Mutating a nanobody against a putative pre-16S rRNA nuclease

An aspartate, its charge following a run of hydrophobic residues along a beta strand, is the most distinctive residue at this site on the putative pre-16S rRNA nuclease of a Paceibacterota bacterium. The sequence used may be one domain of the protein.

Target: MSIILAIDYGLARIGLAISYVGLAEPLKVIKNDLTASKLNIGDQALEEIKNIIEKEKVEKIVLGISEQEMAKKTLEFSEHLKSLFSLDVILVDEALSSYEVEQRLKELPKKNRRQAIDHYAAAIILENYLDLC

Starting nanobody: QVQLQESGGGLVQAGGSLRLSCAASGRTSGLVAMGWFRQAPGKEREFVAAVLLNVDTTYNADSVKGRFTISRDNAKNTVSLQMNSLKPEDTAVYYCAAWRMWPLGTFDPQYWGQGTQVTVSS

This is the structural model for those sequences.
Amino acid sequence: MSIILAIDYGLARIGLAISYVGLAEPLKVIKNDLTASKLNIGDQALEEIKNIIEKEKVEKIVLGISEQEMAKKTLEFSEHLKSLFSLDVILVDEALSSYEVEQRLKELPKKNRRQAIDHYAAAIILENYLDLC
Amino acid sequence: QVQLQESGGGLVQAGGSLRLSCAASGRTSGLVAMGWFRQAPGKEREFVAAVLLNVDTTYNADSVKGRFTISRDNAKNTVSLQMNSLKPEDTAVYYCAAWRMWPLGTFDPQYWGQGTQVTVSS
């Protein structure tokens, strides 16, 4: 089984999920600080992603693509990742709206619902990819 | 779960033009790309062109670059292939295709149309 990192890319936050044995697991939310960046990814966020890729021996990246202007930024991000890490970057549609993610999260304890949800969104993206395989 | 319907095929003289259209219906949410392949008699099916549905990034086979243009129509889940400067070697059945996972070459399309015949006469 390939070790797969899924990314829910955003300009403020980046959600991560991982699969070791074909099951998607939410991993973490990273702040995307663009203050000094010429790219749409902050230096600290990129370093955290690099460390995860190296530590977990990630073999493939799955990236959710949204719509319109955010989709264009996401495509640019995917090309940047492919260049930096020499890994396959696979685009899948973000199948769920923010509303749908929130509805799934209502089944979690209430304290978890007030936190950033980007890593749960990344896990859903990864689940969708694994279902297509 | 996704049906693809081609239209616009036919007979055309060399040097002429045709415009193919493909409409996707059914569970179209989650499609990332749509495009065209073609298969001439006795030959393998070959890629022609594709477009990412959420941006207007396009990809063309070298054999049709500069002559064929793929675009996403304003109509929902519809793509078009404008074919100009047609040659007899463009004669083939043209198949609409759709992907849930991209990039090209790593994944075969998950959905196929039934095909439309394009015949280019000299």
């Amino acid at each position: 089984m390939s070790i797969i990192l899924a990314i829910d890319y955003g300009l403020a936050r980046i959600g991560l999920a991982i699969s070791y044995v074909g099951l998607a697991e939410p991993l973490k939310v990273i702040k995307n600080d663009l203050t000094a960046s010429k790219l749409n990814i902050g230096d600290q966020a990129l370093e955290e992603i690099k460390n995860i890729i190296e530590k977990e021996k990630v073999e493939k990246i799955v990236l959710g693509i949204s719509e319109q202007e955010m989709a264009k930024k996401t495509l640019e991000f995917s090309e940047h990742l492919k260049s930096l890490f020499s890994l396959d970057v696979i685009l899948v549609d973000e199948a769920l709206s923010s509303y749908e993610v929130e509805q799934r999260l209502k089944e979690l304890p209430k304290k978890n619902r007030r936190q950033a949800i980007d890593h749960y969104a990344a896990a859903i993206i990864l689940e969708n990819y694994l279902d297509l395989c | 779960q996704v049906q693809l319907q081609e239209s616009g095929g036919g007979l055309v003289q060399a040097g002429g033009s045709l415009r193919l259209s493909c409409a996707a219906s059914g569970r179209t949410s989650g499609l990332v790309a749509m495009g065209w392949f073609r298969q001439a008699p006795g030959k393998e099916r070959e890629f022609v062109a594709a477009v990412l549905l959420n941006v207007d990034t396009t990809y063309n086979a070298d054999s049709v670059k500069g002559r064929f243009t793929i675009s996403r129509d304003n109509a929902k889940n519809t793509v078009s292939l404008q074919m100009n400067s047609l040659k007899p070697e463009d004669t083939a059945v043209y198949y609409c295709a759709a992907w849930r996972m991209w990039p090209l070459g790593t994944f075969d399309p998950q959905y196929w149309g039934q095909g439309t015949q394009v015949t280019v006469s000299s």

That aspartate is the target's Asp93. Numbering runs sequentially along each chain and follows no antibody scheme. All structures and binding effects here are model predictions, and experiments might show otherwise. Every mutation is in the 122-residue nanobody, and each mutant is compared with the baseline, the best design so far. The first baseline is the starting sequence, which the model cannot place on the target with confidence.

1. What follows from combining p.Gly30Ser in CDR1, p.Asn54Tyr in CDR2 and p.Trp102Leu in CDR3? The mutant is more likely to bind, by the model, and becomes the baseline. Tyr54 lies against the target's Ile65, Ser66, Glu67 and Asp93, and hydrogen-bonds to the aspartate. Leu102 rests on the target's Leu91 and shares a backbone hydrogen bond with it, while Ser30 only grazes Asp93. The credit cannot yet be divided among the mutations.

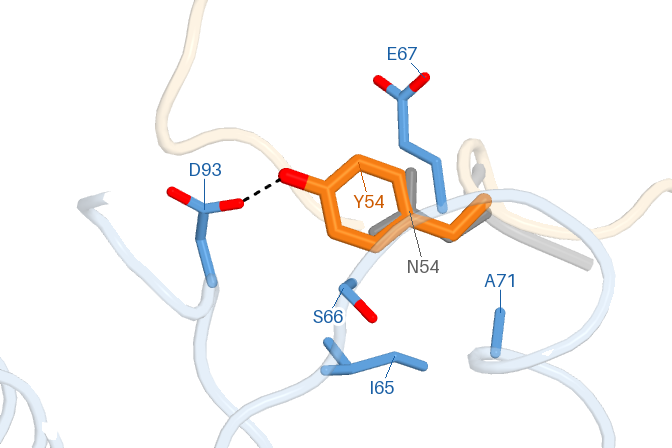
The p.Asn54Tyr site with target Ile65, Ser66, Glu67, Ala71 and Asp93, showing the old side chain in gray, the new one in orange and the target's residues in blue. These views use one predicted model apiece and draw its polar contacts as dashes; the text follows the consensus of the predictions, so the two can differ.

2. How does the design respond to p.Ser30Lys, p.Leu52Val and p.Tyr54Ser together? There is a large predicted loss, and no reliable pose remains. In the baseline, Ser30 and CDR2's Leu52 only brush the target, at Asp93 and Leu75 respectively, whereas Tyr54 is extensively engaged. Trading its ring for a short serine is the likeliest cause, though the other mutations may contribute.

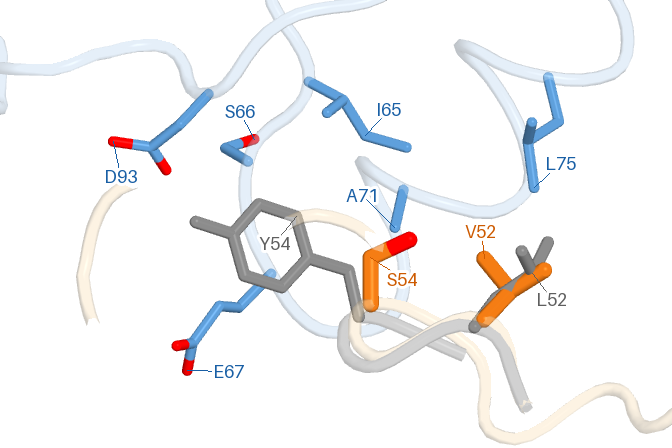
The p.Tyr54Ser and p.Leu52Val mutations, laid onto the earlier pose, with target Ile65, Ser66, Glu67, Leu75 and Asp93.

3. What does the reversion p.Tyr54Asn do alone? It is computed to be strongly unfavorable, leaving the nanobody without a definite position. Asparagine can donate a hydrogen bond, but it is probably too short to reach Asp93 while covering the target's Ile65 to Glu67. This isolates Tyr54 as necessary to the first mutant's gain.

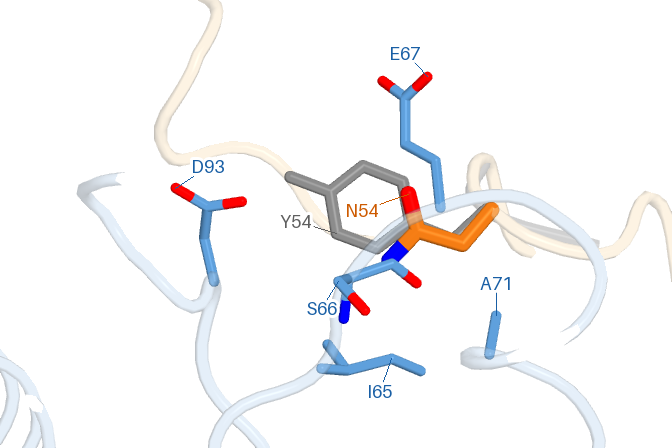
The p.Tyr54Asn mutation, laid onto the earlier pose, beside target Ile65, Ser66, Glu67 and Asp93.

4. Where does pairing p.Ser29Tyr with p.Leu102Trp lead? The mutant is far inferior by the score, and its placement is uncertain. Ser29 in CDR1 had only a glancing contact with Asp93, while Leu102 sat directly on the target's Leu91. Both replacements add an aromatic ring, and either might be hard to accommodate.

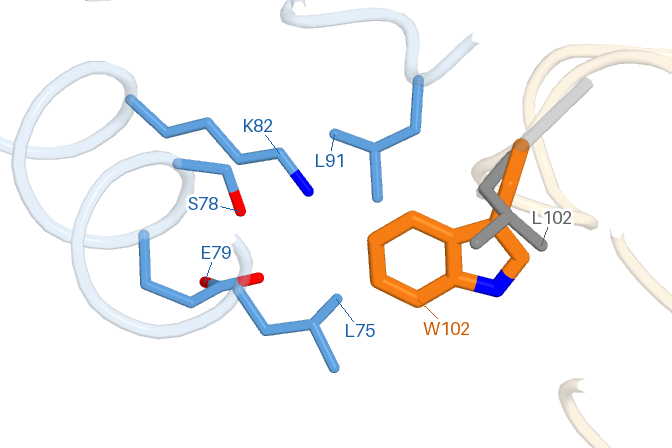
The p.Leu102Trp site with target Leu75, Ser78, Glu79, Lys82 and Leu91.

5. What is the effect of p.Ser30Gly, which restores the starting residue? It brings a predicted gain and is carried forward. Position 30 just skims Asp93 both before and after, so the contacts do not explain the result. Glycine may allow CDR1 a more comfortable backbone shape. The baseline now differs from the start only by Tyr54 and Leu102.

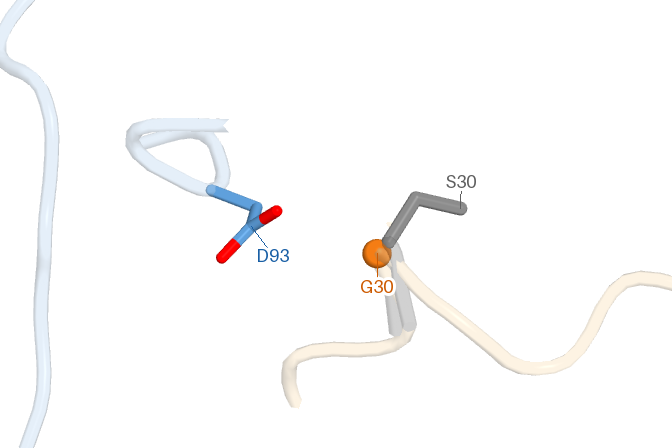
The p.Ser30Gly site near target Asp93.

6. How do p.Tyr54Arg and p.Phe107Leu fare together? This mutant is much less likely to bind, by the model, which finds no convincing arrangement for it. Tyr54 had covered Ile65 and Ser66 and bonded to Asp93, and CDR3's Phe107 had leaned on the target's Ile90. Arginine might seem a natural partner for aspartate, but its flexible chain may substitute poorly for a rigid ring. The smaller residue at 107 could also be responsible.

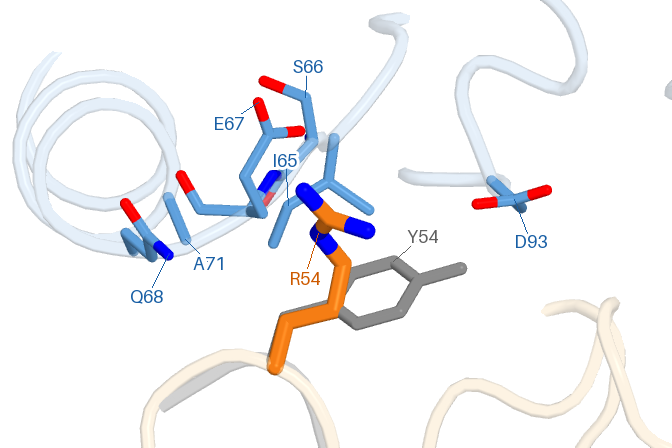
The p.Tyr54Arg mutation, laid onto the earlier pose, with target Ile65, Ser66, Glu67, Gln68 and Asp93.

7. What happens with p.Leu102Trp as the only mutation? The predicted loss is large, and the pose is no longer dependable. Leu102 had provided side-chain packing and a backbone hydrogen bond at Leu91. Tryptophan has the same backbone groups, so the trouble presumably lies in fitting its bulk into the loop as it now stands. This mutant is simply the starting sequence with Tyr54, so the tyrosine alone is not enough.

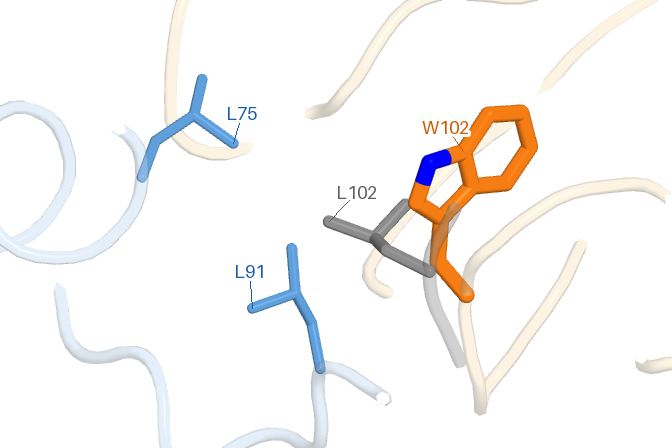
The p.Leu102Trp site with target Leu75 and Leu91.

8. What comes of making p.Arg100Trp, p.Leu102Met and p.Phe107Trp at once in CDR3? The set is computed to be highly unfavorable, with no trustworthy complex. The original residues met the target's Leu132, Leu91 and Ile90, in that order. Hydrophobic replacements look reasonable against such partners, but they change the loop's shape and remove a charge. No single mutation can be blamed.

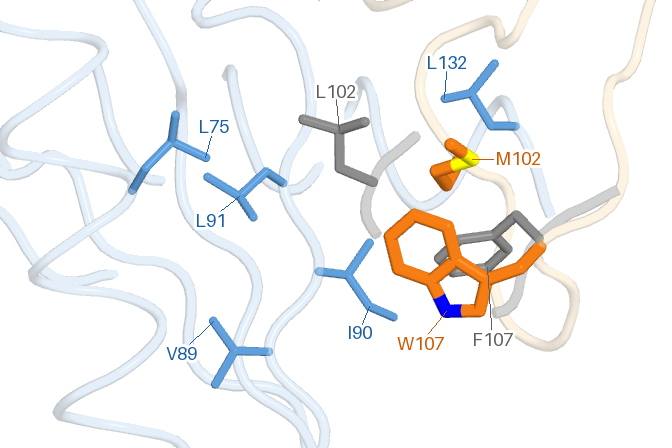
The p.Leu102Met and p.Phe107Trp mutations, laid onto the earlier pose, with target Val89, Ile90, Leu91 and Leu132.

9. How does p.Arg100Tyr compare with the baseline? It is inferior by the score, by a wide margin, and cannot be positioned reliably. Arg100 had rested against Leu132, on a target helix. Arginine can pack through its methylene groups while keeping its charged tip in water, which a stiff ring may be unable to imitate. That reading also fits the preceding mutant, which had tryptophan here.

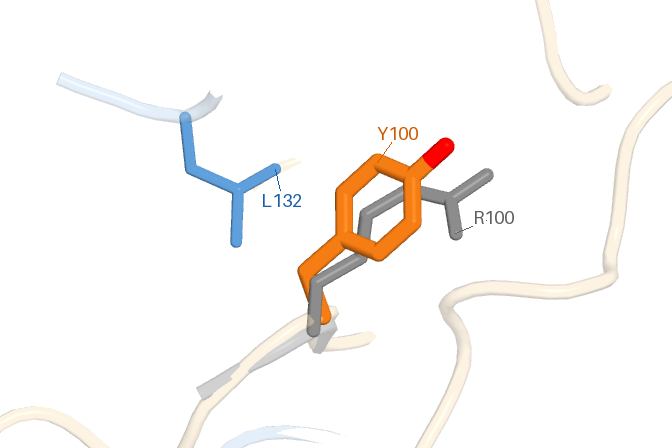
The p.Arg100Tyr mutation, laid onto the earlier pose, next to target Leu132.

10. What does p.Val32Ala, in CDR1, do to the design? The model finds it far less likely to bind and settles on no clear pose. Val32 had packed against Asp93, the same target residue that Tyr54 bonds to. Alanine has two fewer carbons, which may leave a gap there or weaken support for the neighboring nanobody loops.

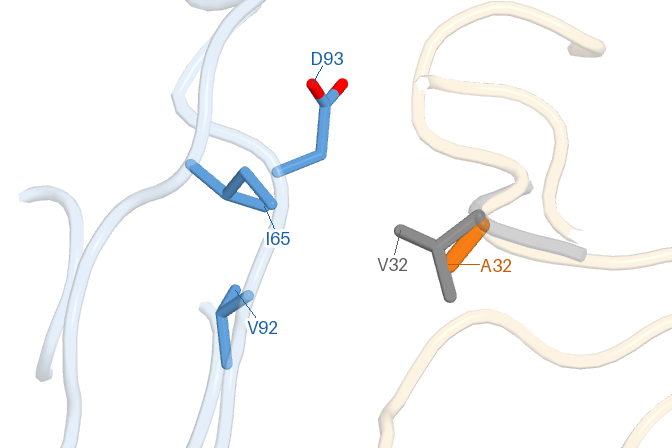
The p.Val32Ala site with target Ile65, Val92 and Asp93.

11. What results when p.Leu102Trp is accompanied by p.Pro103Ile? The mutant is superior by the score, and both mutations enter the baseline. Trp102 keeps the packing and backbone hydrogen bond with Leu91. Whereas Pro103 hardly reached the target's Val89, Ile103 sits against Asp88 and Ile90. Elsewhere, nanobody Val32 gains contact with Val92, and Leu52 and Thr57 settle on Leu75, while Val55 leaves Leu75 and Phe107 leaves Ile90. Only position 103 differs from mutant 7, so p.Pro103Ile is what makes tryptophan acceptable. Removing proline's constraint may let the loop adjust, and isoleucine adds a hydrophobic partner for Ile90. Whether Trp102 is preferable to leucine in this setting is untested.

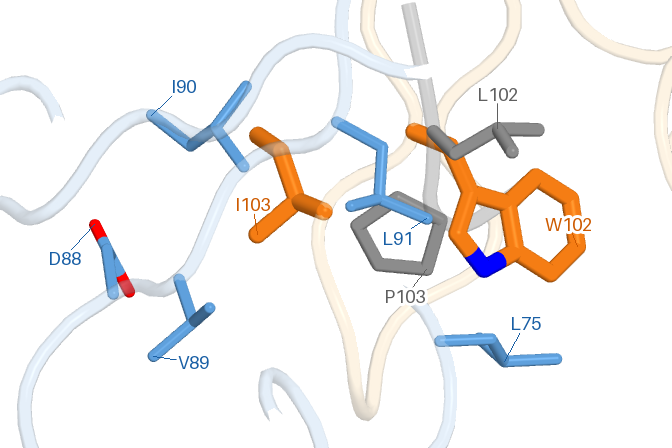
The p.Leu102Trp and p.Pro103Ile sites with target Leu75, Asp88, Val89, Ile90 and Leu91.

12. What is the outcome of p.Gly30Lys with p.Tyr54Ile? The pair gives a large predicted loss, with the binding mode unresolved. Gly30 had been at the fringe of Asp93, while Tyr54 bonded to it and lay over Ile65 and Ser66. Isoleucine is hydrophobic but has no side-chain donor for the aspartate, a plausible cause. Lys30 may also matter, since it appears only alongside a replacement of Tyr54.

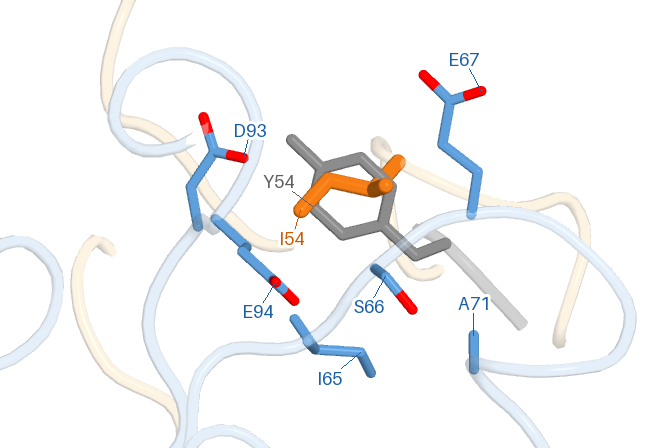
The p.Tyr54Ile site with target Ile65, Ser66, Glu67, Asp93 and Glu94.

13. What difference does the isomer swap p.Leu104Ile make in CDR3? It is computed to be favorable and joins the baseline. Like leucine, Ile104 nestles between the target's helix, at Ser78 and Glu79, and its strand, at Val89 and Leu91, keeping a backbone hydrogen bond to Val89. It also reaches the helix's Lys82. That contact may help, as may isoleucine's beta branching, which suits an extended backbone running alongside a strand.

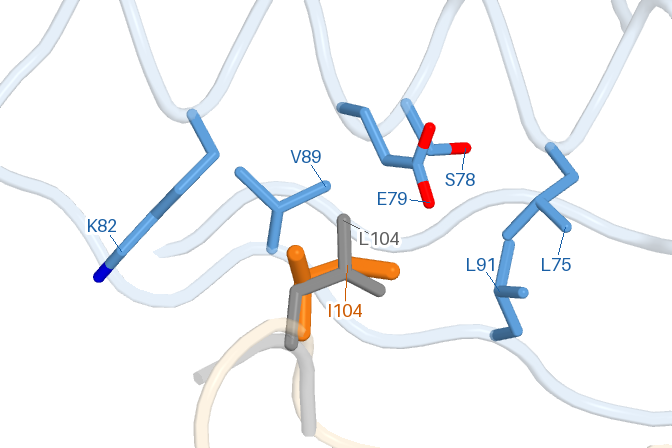
The p.Leu104Ile site with target Leu75, Ser78, Glu79, Lys82, Val89 and Leu91.

14. How does the design take p.Val32Phe? The mutant is markedly less likely to bind, by the model, and has no secure pose. Val32 had fitted against the target's Val92 and Asp93, where a phenyl ring probably lacks room. Together with the alanine result, this suggests that the position needs a side chain close to valine in size.

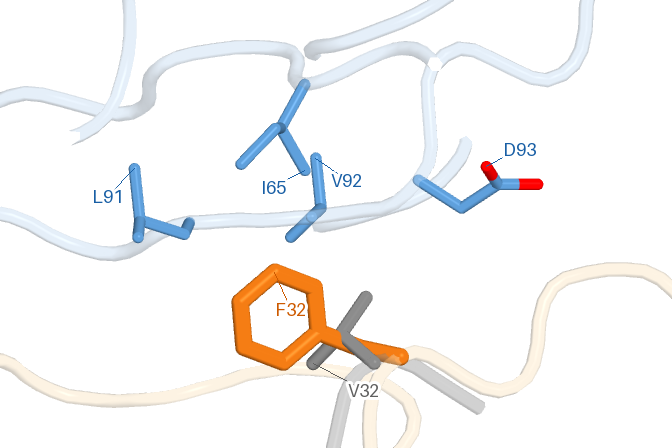
The p.Val32Phe site with target Ile65, Leu91, Val92 and Asp93.

15. What does p.Tyr54Lys do on its own? It is far inferior by the score, and the model loses confidence in the complex. Tyr54 had spanned Ile65, Ser66 and Glu67 while bonding to Asp93. Lysine could in principle pair with either acidic residue, but it offers no flat surface. Every replacement tried here is consistent with a need for both a ring and a hydrogen-bond donor.

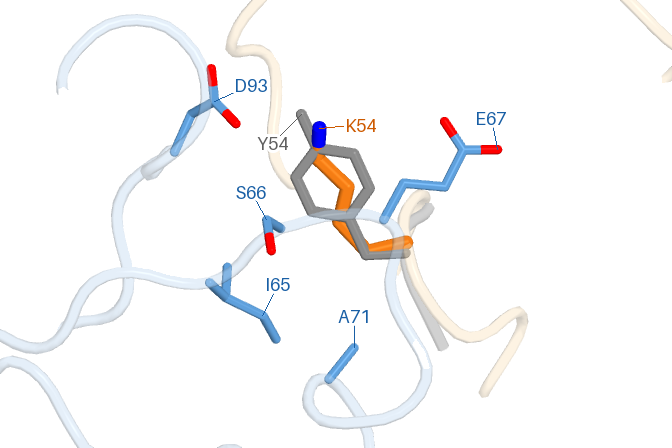
The p.Tyr54Lys mutation, laid onto the earlier pose, with target Ile65, Ser66, Glu67 and Asp93.

16. What follows from p.Leu52Gly in CDR2? A large predicted loss follows, without a credible pose. Leu52 had packed on the target's Leu75, a hydrophobic contact that glycine cannot make. Glycine may also loosen the loop that presents Tyr54. The only other replacement tried, valine in mutant 2, is also smaller but came with other mutations.

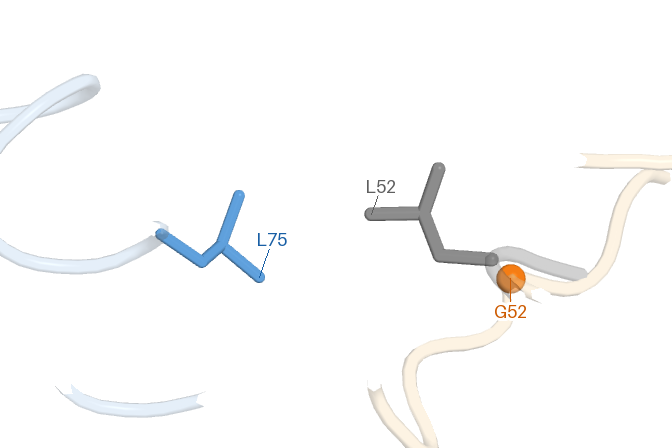
The p.Leu52Gly mutation, laid onto the earlier pose, beside target Leu75.

The best design overall is mutant 13, which differs from the start by p.Asn54Tyr, p.Pro103Ile and p.Leu104Ile. It is far superior to the start by the score, and its interface is predicted with confidence.

Final nanobody: QVQLQESGGGLVQAGGSLRLSCAASGRTSGLVAMGWFRQAPGKEREFVAAVLLYVDTTYNADSVKGRFTISRDNAKNTVSLQMNSLKPEDTAVYYCAAWRMWIIGTFDPQYWGQGTQVTVSS

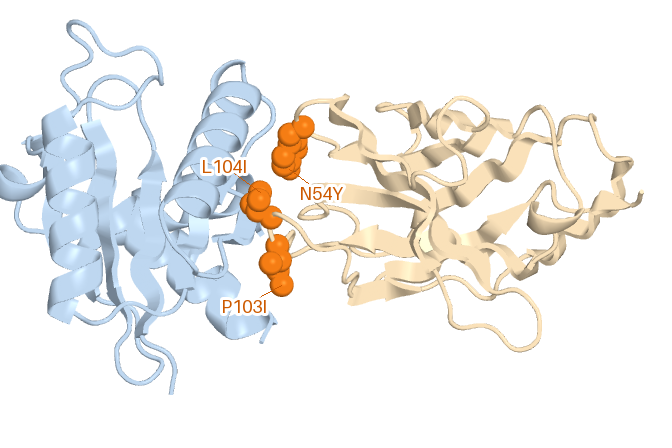
The whole final complex, with the target in pale blue, the nanobody in pale orange and the side chains that differ from the start as orange spheres.

Against this target, the predictions favor a CDR3 that runs along the exposed strand, with backbone hydrogen bonds from nanobody position 102 to Leu91 and from 104 to Val89. Isoleucine is preferred at 103, against Asp88 and Ile90, and at 104, between strand and helix. Position 102 accepts leucine beside Pro103, or tryptophan beside Ile103. Arg100 and Met101 cover the target's Leu132, with Met101 also meeting Tyr129.

In the other loops, the model favors tyrosine at 54, to cover Ile65 to Glu67 and bond to Asp93, along with valine at 32 and glycine at 30. Leu52 and Thr57 meet the target's Leu75, and Val55 meets Ala71 and Lys72, although positions 55, 57 and 101 were never varied. The predictions argue against trading Tyr54 for a small, aliphatic or positively charged residue, shrinking or enlarging Val32, stripping the side chain from Leu52, putting tyrosine at 100, and placing tryptophan at 102 while proline remains at 103.